Mutating a minibinder against a gamma-butyrobetaine hydroxylase-like domain

The target is a gamma-butyrobetaine hydroxylase-like N-terminal domain-containing protein from the FCB group.

Target sequence: MNREPSLSDIEVSRDRGTMGLSWDDGLSQEVRLDDLRRLCPCAVCEGNRAAQTTDELHMITADELGASAGVRDVIPVGRYAIQIRWEDGHDTGIFTYTYLRSLGTAVS

Starting binder sequence: SMLMEIIELIFEFFPEEADEMAEEMGSKEAAIDFMMRTMEENEDEIVANYKRASSRIQLENMLAQVLHMLEKRFEEYKNQ

Co-folded model of the target and the binder:
């Protein structure tokens, strides 16, 4: 009614390259780790995406970054988000539950 | 000011977290003062990100980043 859904469970699959998201309203979703890394909401990543809309000055291709996005750690942030610490050292991304849910794909 | 607008939005989007900080600091006014002083250290970047947010989701993401930074700084402040 008046509260955004919270995550009840997270399952990272290295074999599938995905994060499984179980929500407390019963929805289960999956999202590719490569997509999470590419769509990181931190200020640097948002700035880079804004710059890319005008040309291809980004030196690293999506294939090079997305081929092996790895998660080192997932840390809860309050009751509203998670922080993902990536194997490449990137750790400034705070993914709100609203944002995560908008990125996920429902699974049966 | 623009920082004050952002603080007001933090109380709107994340009221439980902001109210908890206000309770721990003894008042909403004390919490706002702390947030303002802390945000001023990176004001240009924070304001730029605020201006870049063009959807409610982007705004929420931006506010969550600021709130997380504020929460980390508050924990450091409490340990001094």
């Amino acid at each position: 009614m008046n509260r955004e859904p919270s995550l009840s469970d997270i399952e990272v699959s290295r074999d599938r390259g995905t994060m499984g998201l179980s929500w407390d309203d019963g929805l289960s979703q999956e999202v590719r780790l490569d997509d999470l890394r590419r769509l990181c909401p931190c200020a640097v990543c948002e700035g880079n995406r804004a710059a890319q809309t005008t040309d291809e000055l980004h030196m690293i291709t999506a294939d090079e970054l997305g081929a092996s996005a790895g998660v080192r750690d997932v840390i809860p942030v309050g009751r509203y988000a998670i922080q993902i610490r990536w194997e490449d050292g990137h750790d400034t991304g705070i993914f709100t539950y609203t944002y995560l849910r908008s990125l996920g794909t429902a699974v049966s | 000011s623009m920082l004050m607008e952002i603080i007001e939005l933090i109380f709107e989007f994340f009221p439980e977290e902001a109210d908890e900080m206000a309770e721990e600091m003894g008042s909403k006014e004390a919490a706002i003062d702390f947030m303002m002083r802390t945000m001023e250290e990176n004001e240009d970047e924070i304001v730029a990100n605020y201006k870049r947010a063009s959807s409610r989701i982007q705004l929420e993401n931006m506010l969550a980043q600021v709130l997380h930074m504020l929460e980390k700084r508050f924990e450091e402040y409490k340990n001094q």

All structures and binding outcomes here are computed predictions, and none has been tested by experiment.

The first candidate, E60→H, is predicted to leave binding about unchanged. In the starting binder, E60 on helix 4 hydrogen bonds to target T96 and T98 and rests against both, but it also lies near the like-charged target E4. Histidine keeps the packing and sheds both the hydrogen bonds and the charge clash, so loss and relief may cancel. The starting design remains the parent.

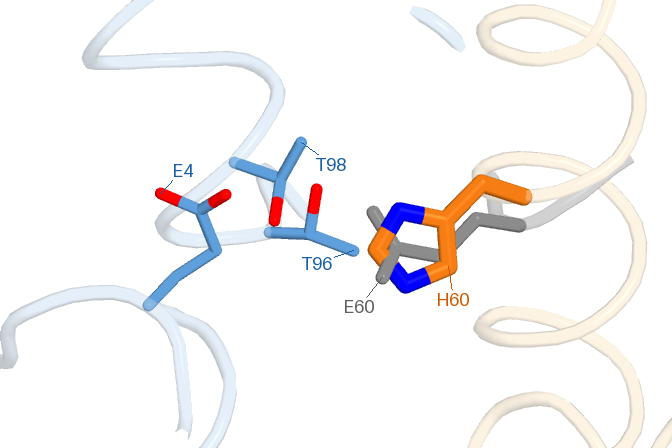
E60→H beside target E4, T96 and T98, with the old side chain in gray, the new one in orange and target residues in blue. Dashes in these pictures mark polar contacts in a single prediction; the discussion ignores those that don't recur across predictions.

E20→P + N61→R is expected to be a much weaker binder, and it has no reliable placement on the target. The parent's N61 fits against target P41 and Y99 and hydrogen bonds to target T96, a setting that may be too tight for arginine. Binder E20 has no lasting contact, but proline could distort helix 2. Either mutation could be responsible.

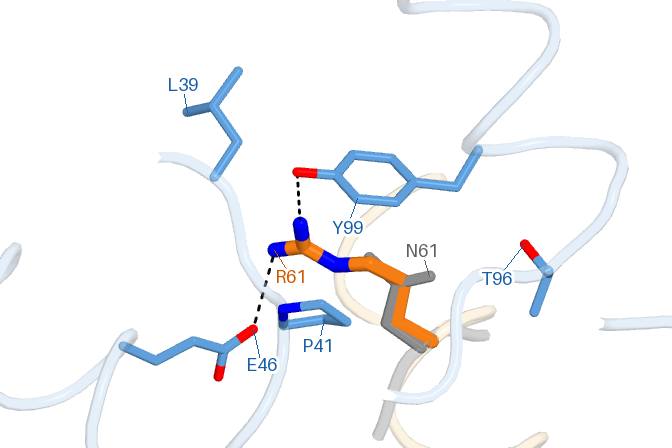
N61→R among target L39, P41, E46, T96 and Y99.

E17→D is predicted to strengthen binding. The glutamate, on helix 2, only leans on target Y80. Aspartate keeps that contact and also packs against target R79, forms a salt bridge with it and hydrogen bonds to its backbone. Binder E16 now packs against that arginine too. Being one carbon shorter probably puts the carboxylate where it can meet both side chain and backbone. This candidate becomes the parent.

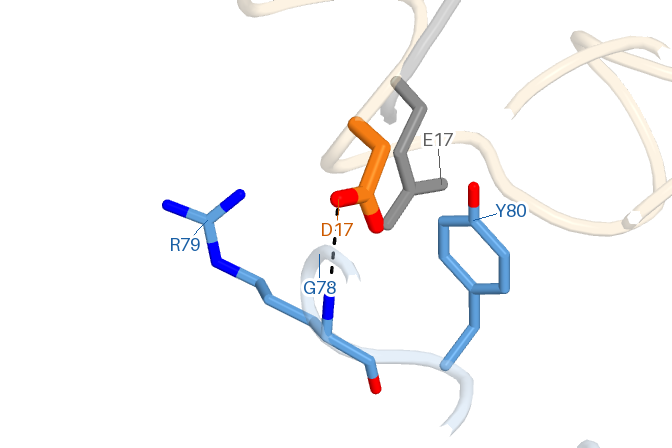
E17→D with target G78, R79 and Y80.

With E16→D + E60→G, predicted binding stays about level. Binder D16 lies against target R79 as the glutamate does. Glycine gives up the hydrogen bonds and packing at target T96 and T98 and merely grazes T96, while binder N61 picks up a hydrogen bond to that threonine, perhaps in compensation. Neither mutation is kept.

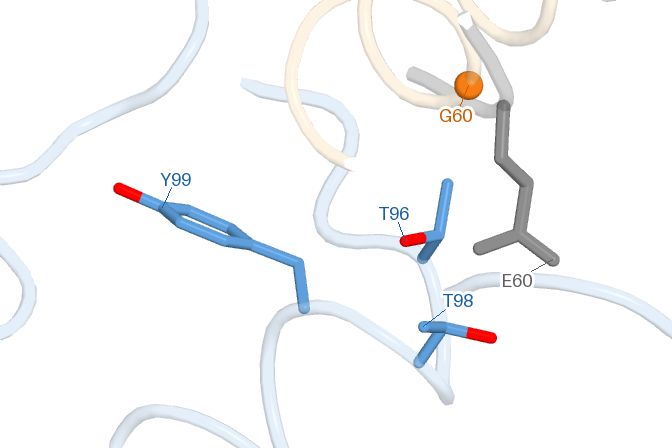
E60→G near target T96, T98 and Y99.

F14→Y + E16→D + K51→R is predicted to diminish binding. In the binder loop before helix 2, tyrosine packs against target Y80 just as phenylalanine does. Binder D16 keeps only a faint contact with target R79, and position 51 on helix 3 stays clear of the target with either residue. Binder E60, though unmutated, loses its hydrogen bond and packing with target T96, which may contribute to the decline.

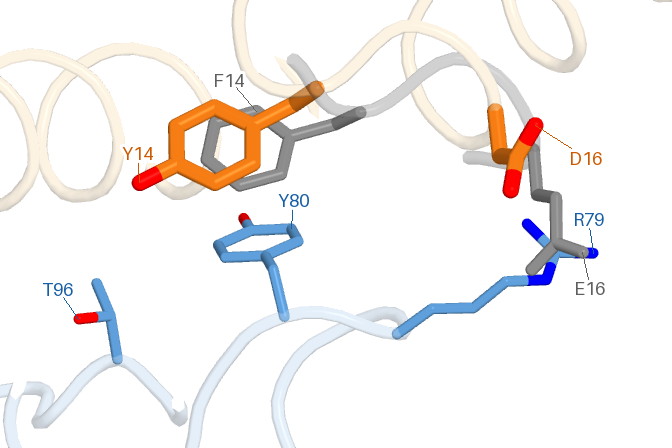
F14→Y and E16→D with target R79, Y80 and T96.

E20→Y is predicted to weaken binding. In the current parent, E20 forms a salt bridge with target R79. Tyrosine has no charge to offer and finds no stable contact, and binder D17 loses its own salt bridge to R79 as well. The acids of helix 2 seem to work together, with E20 perhaps holding the arginine where D17 can reach it.

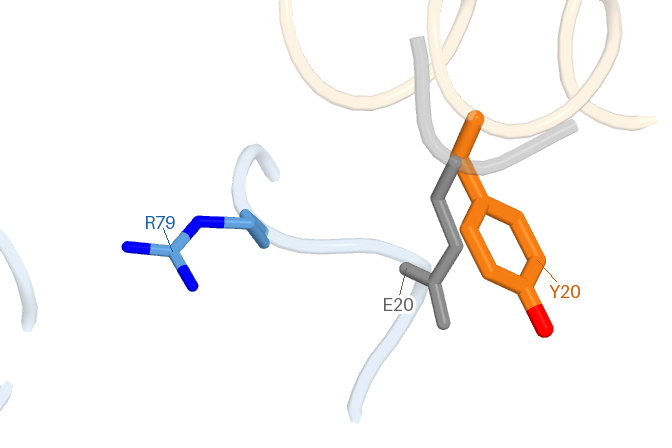
E20→Y beside target R79.

The pair F14→Y + E16→D, this time without the mutation at position 51, is also expected to be a weaker binder. Both new residues keep their packing, on target Y80 and R79 respectively, yet binder E60 again lets go of target T96. The decline therefore does not need R51. The added tyrosine hydroxyl may disturb the region around T96, though the tyrosine is not tested alone.

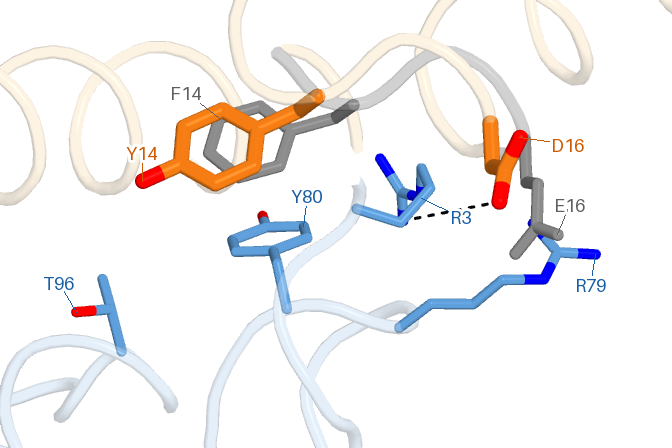
F14→Y and E16→D with target R3, R79, Y80 and T96.

D17→E + E20→Q + Q65→K is predicted to diminish binding sharply, leaving no dependable model of the complex. The first mutation undoes the shorter fit at target R79, and the second removes a charge that pairs with it. The third replaces a helix 4 glutamine that hydrogen bonds to the backbone of target P41 and packs against target C42. Each is a plausible loss, and their shares cannot be separated.

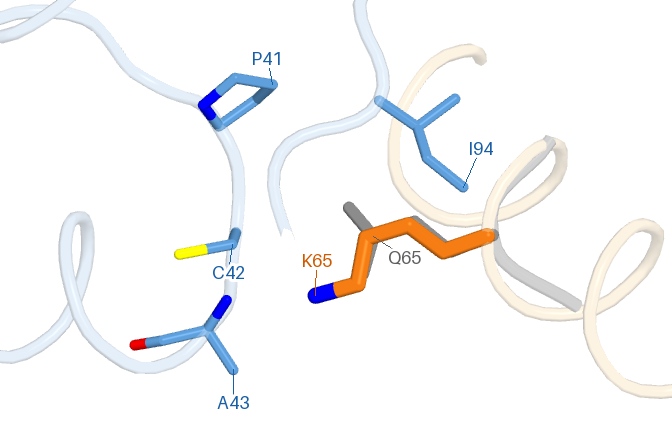
Q65→K with target P41, C42, A43 and I94.

A48→R + E60→G is expected to be a stronger binder. Position 48, on helix 3, makes no persistent target contact as alanine or arginine. As before, G60 only brushes target T96 and binder N61 gains a hydrogen bond to it. Since the same glycine gives no predicted gain alongside D16, the contacts do not settle why this pair does better. Both mutations pass into the new parent.

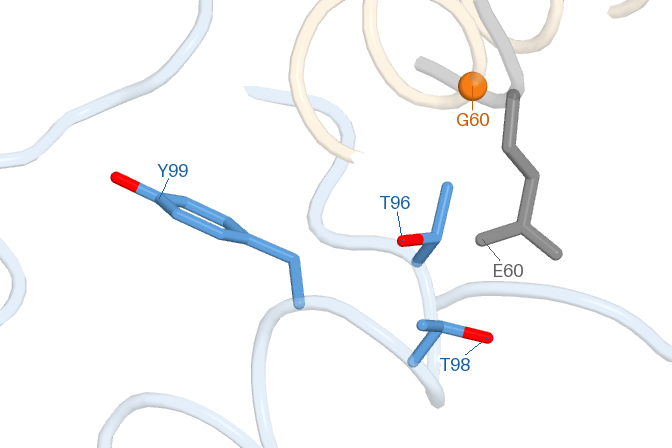
E60→G with target T96, T98 and Y99.

For D17→E + H68→F, the prediction is a much weaker binder. Phenylalanine on helix 4 covers target V77 and I94, as histidine does. Glutamate at 17, however, retains only the contact with target Y80 and loses all of the aspartate's hold on target R79. Binder E16 also leaves R79, and binder N61 loses its hydrogen bond to target T96. The reversion is the likelier cause, given the earlier single mutation at 17, but F68 may add to it.

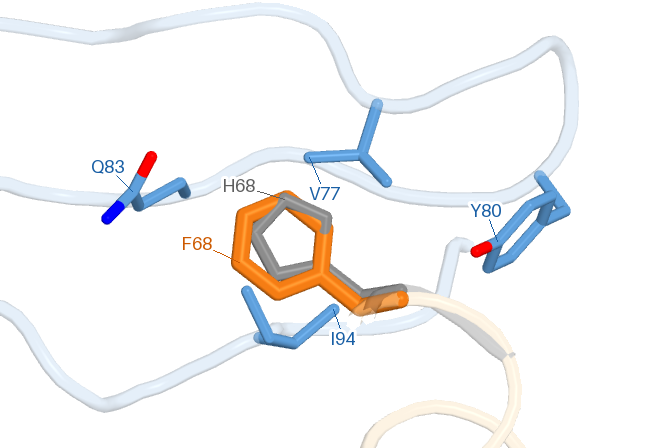
H68→F among target V77, Y80, Q83 and I94.

E16→D alone makes little difference to predicted binding. Either acid packs against target R79, so side chain length appears to matter less here than at position 17. The parent keeps E16.

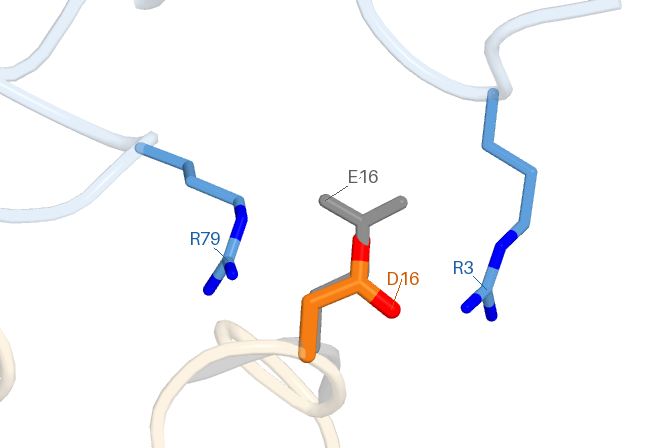
E16→D near target R3 and R79.

E20→D is likewise expected to bind about as well as the parent. The shorter acid still forms the salt bridge with target R79. Set beside the tyrosine result, this suggests that position 20 needs a negative charge more than a particular reach. E20 stays.

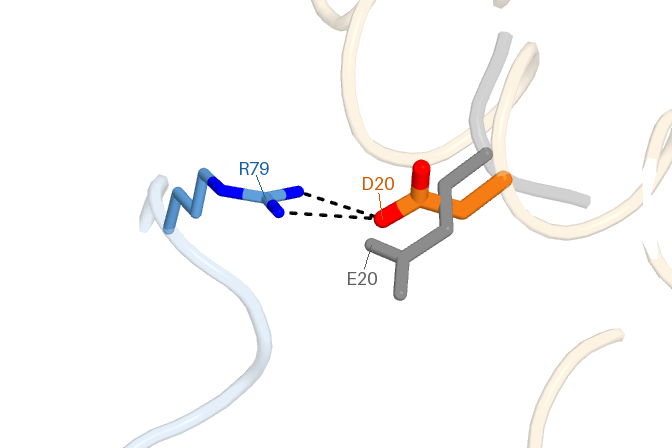
E20→D beside target R79.

F14→Y + D44→S + E71→S is predicted to boost binding. Binder Y14 preserves the aromatic packing on target Y80, position 44 on helix 3 is out of contact before and after, and serine at 71 on helix 4 gives up a hydrogen bond to Y80. These contacts do not account for the gain. The earlier Y14 candidates disrupt binder E60, which this parent no longer has, so context may matter, but no one mutation can take the credit. All three are carried forward.

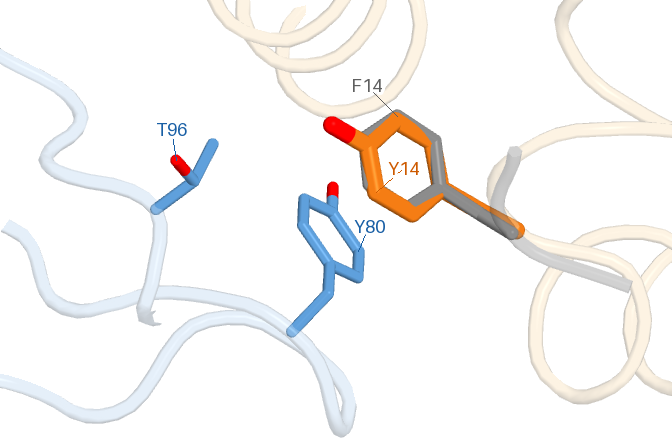
F14→Y with target Y80 and T96.

D17→P is predicted to weaken binding greatly. The parent's aspartate nestles against target G78, R79 and Y80, with a salt bridge and a backbone hydrogen bond to R79. Proline can form neither and touches only Y80. Binder E16 and E20 lose R79 too, which suggests that D17 organizes the whole acidic cluster, although proline may also reshape the start of the helix.

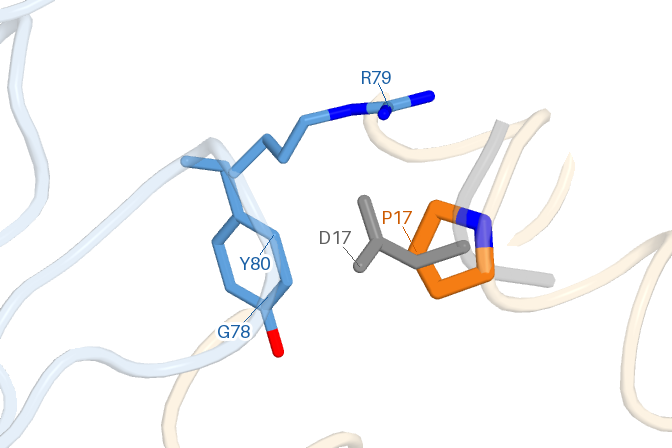
D17→P with target G78, R79 and Y80.

E16→Q + D17→Q is expected to be a far weaker binder. Binder Q16 trades packing on target R79 for a hydrogen bond to it, while Q17 keeps only target Y80, as glutamate and proline do. Glutamine is both longer than aspartate and uncharged, and the new hydrogen bond apparently cannot make up for the contacts lost at 17.

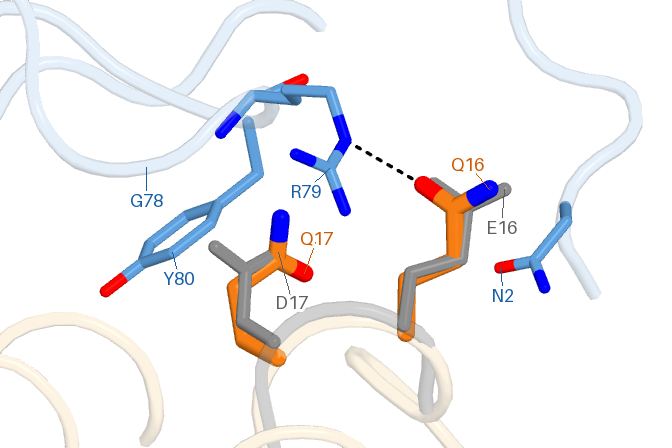
E16→Q and D17→Q with target N2, G78, R79 and Y80.

Q58→Y + A64→W, both on helix 4, is predicted to diminish binding severely, and no trustworthy binding pose emerges. The parent's Q58 hardly reaches target E46, whereas its A64 sits directly against target Y80. Tryptophan probably cannot fit where a methyl group does, though the tyrosine may share the blame.

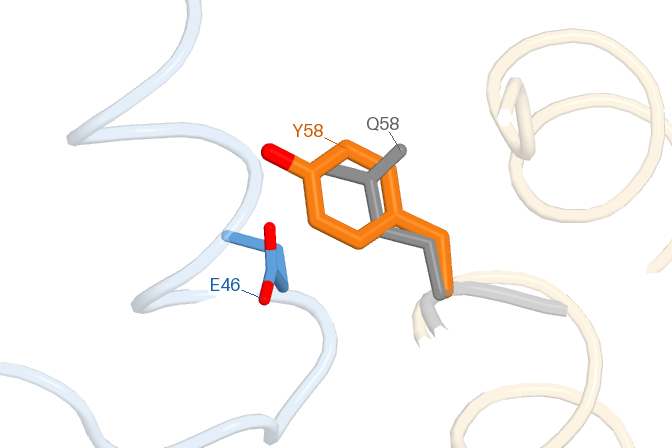
Q58→Y near target E46, with the candidate laid onto the parent's pose.

The best design overall carries F14→Y + E17→D + D44→S + A48→R + E60→G + E71→S. It is expected to be a much stronger binder than the starting design, and its interface is modelled with confidence.

Final binder sequence: SMLMEIIELIFEFYPEDADEMAEEMGSKEAAIDFMMRTMEENESEIVRNYKRASSRIQLGNMLAQVLHMLSKRFEEYKNQ

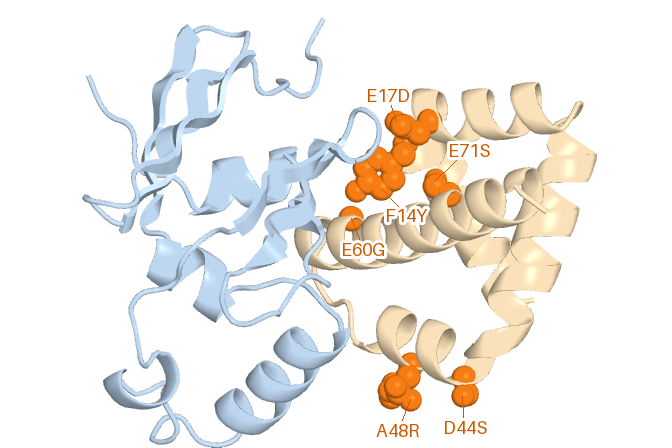
The final complex, with the target in pale blue, the binder in pale orange and side chains that differ from the start as orange spheres.

The predictions favor, above all, an acidic cluster around target R79. Binder position 17 does best as aspartate, which engages both the arginine's charge and its backbone, while glutamate, glutamine and proline reach only target Y80. Either acid serves at binder positions 16 and 20. Target Y80 is met by an aromatic ring at binder position 14 together with A64 and L67.

Helix 4 supplies most of the remaining interface. Binder I57 and N61 pack on target Y99, with N61 also contacting target P41 and hydrogen bonding to target T96. Binder Q65 hydrogen bonds to the backbone of target P41 and A43, and binder H68 covers target V77 and I94. From helix 3, binder R52 also bonds to the backbone of target A43. The hydrogen bonds of binder E60 and E71 appear dispensable.

The predictions argue against replacing D17 or removing the charge at binder position 20. With less certainty, since these mutations come only in combinations, they also discourage larger or positively charged side chains at binder positions 61, 64 and 65, where neutral amides and a small alanine fit the modelled surface.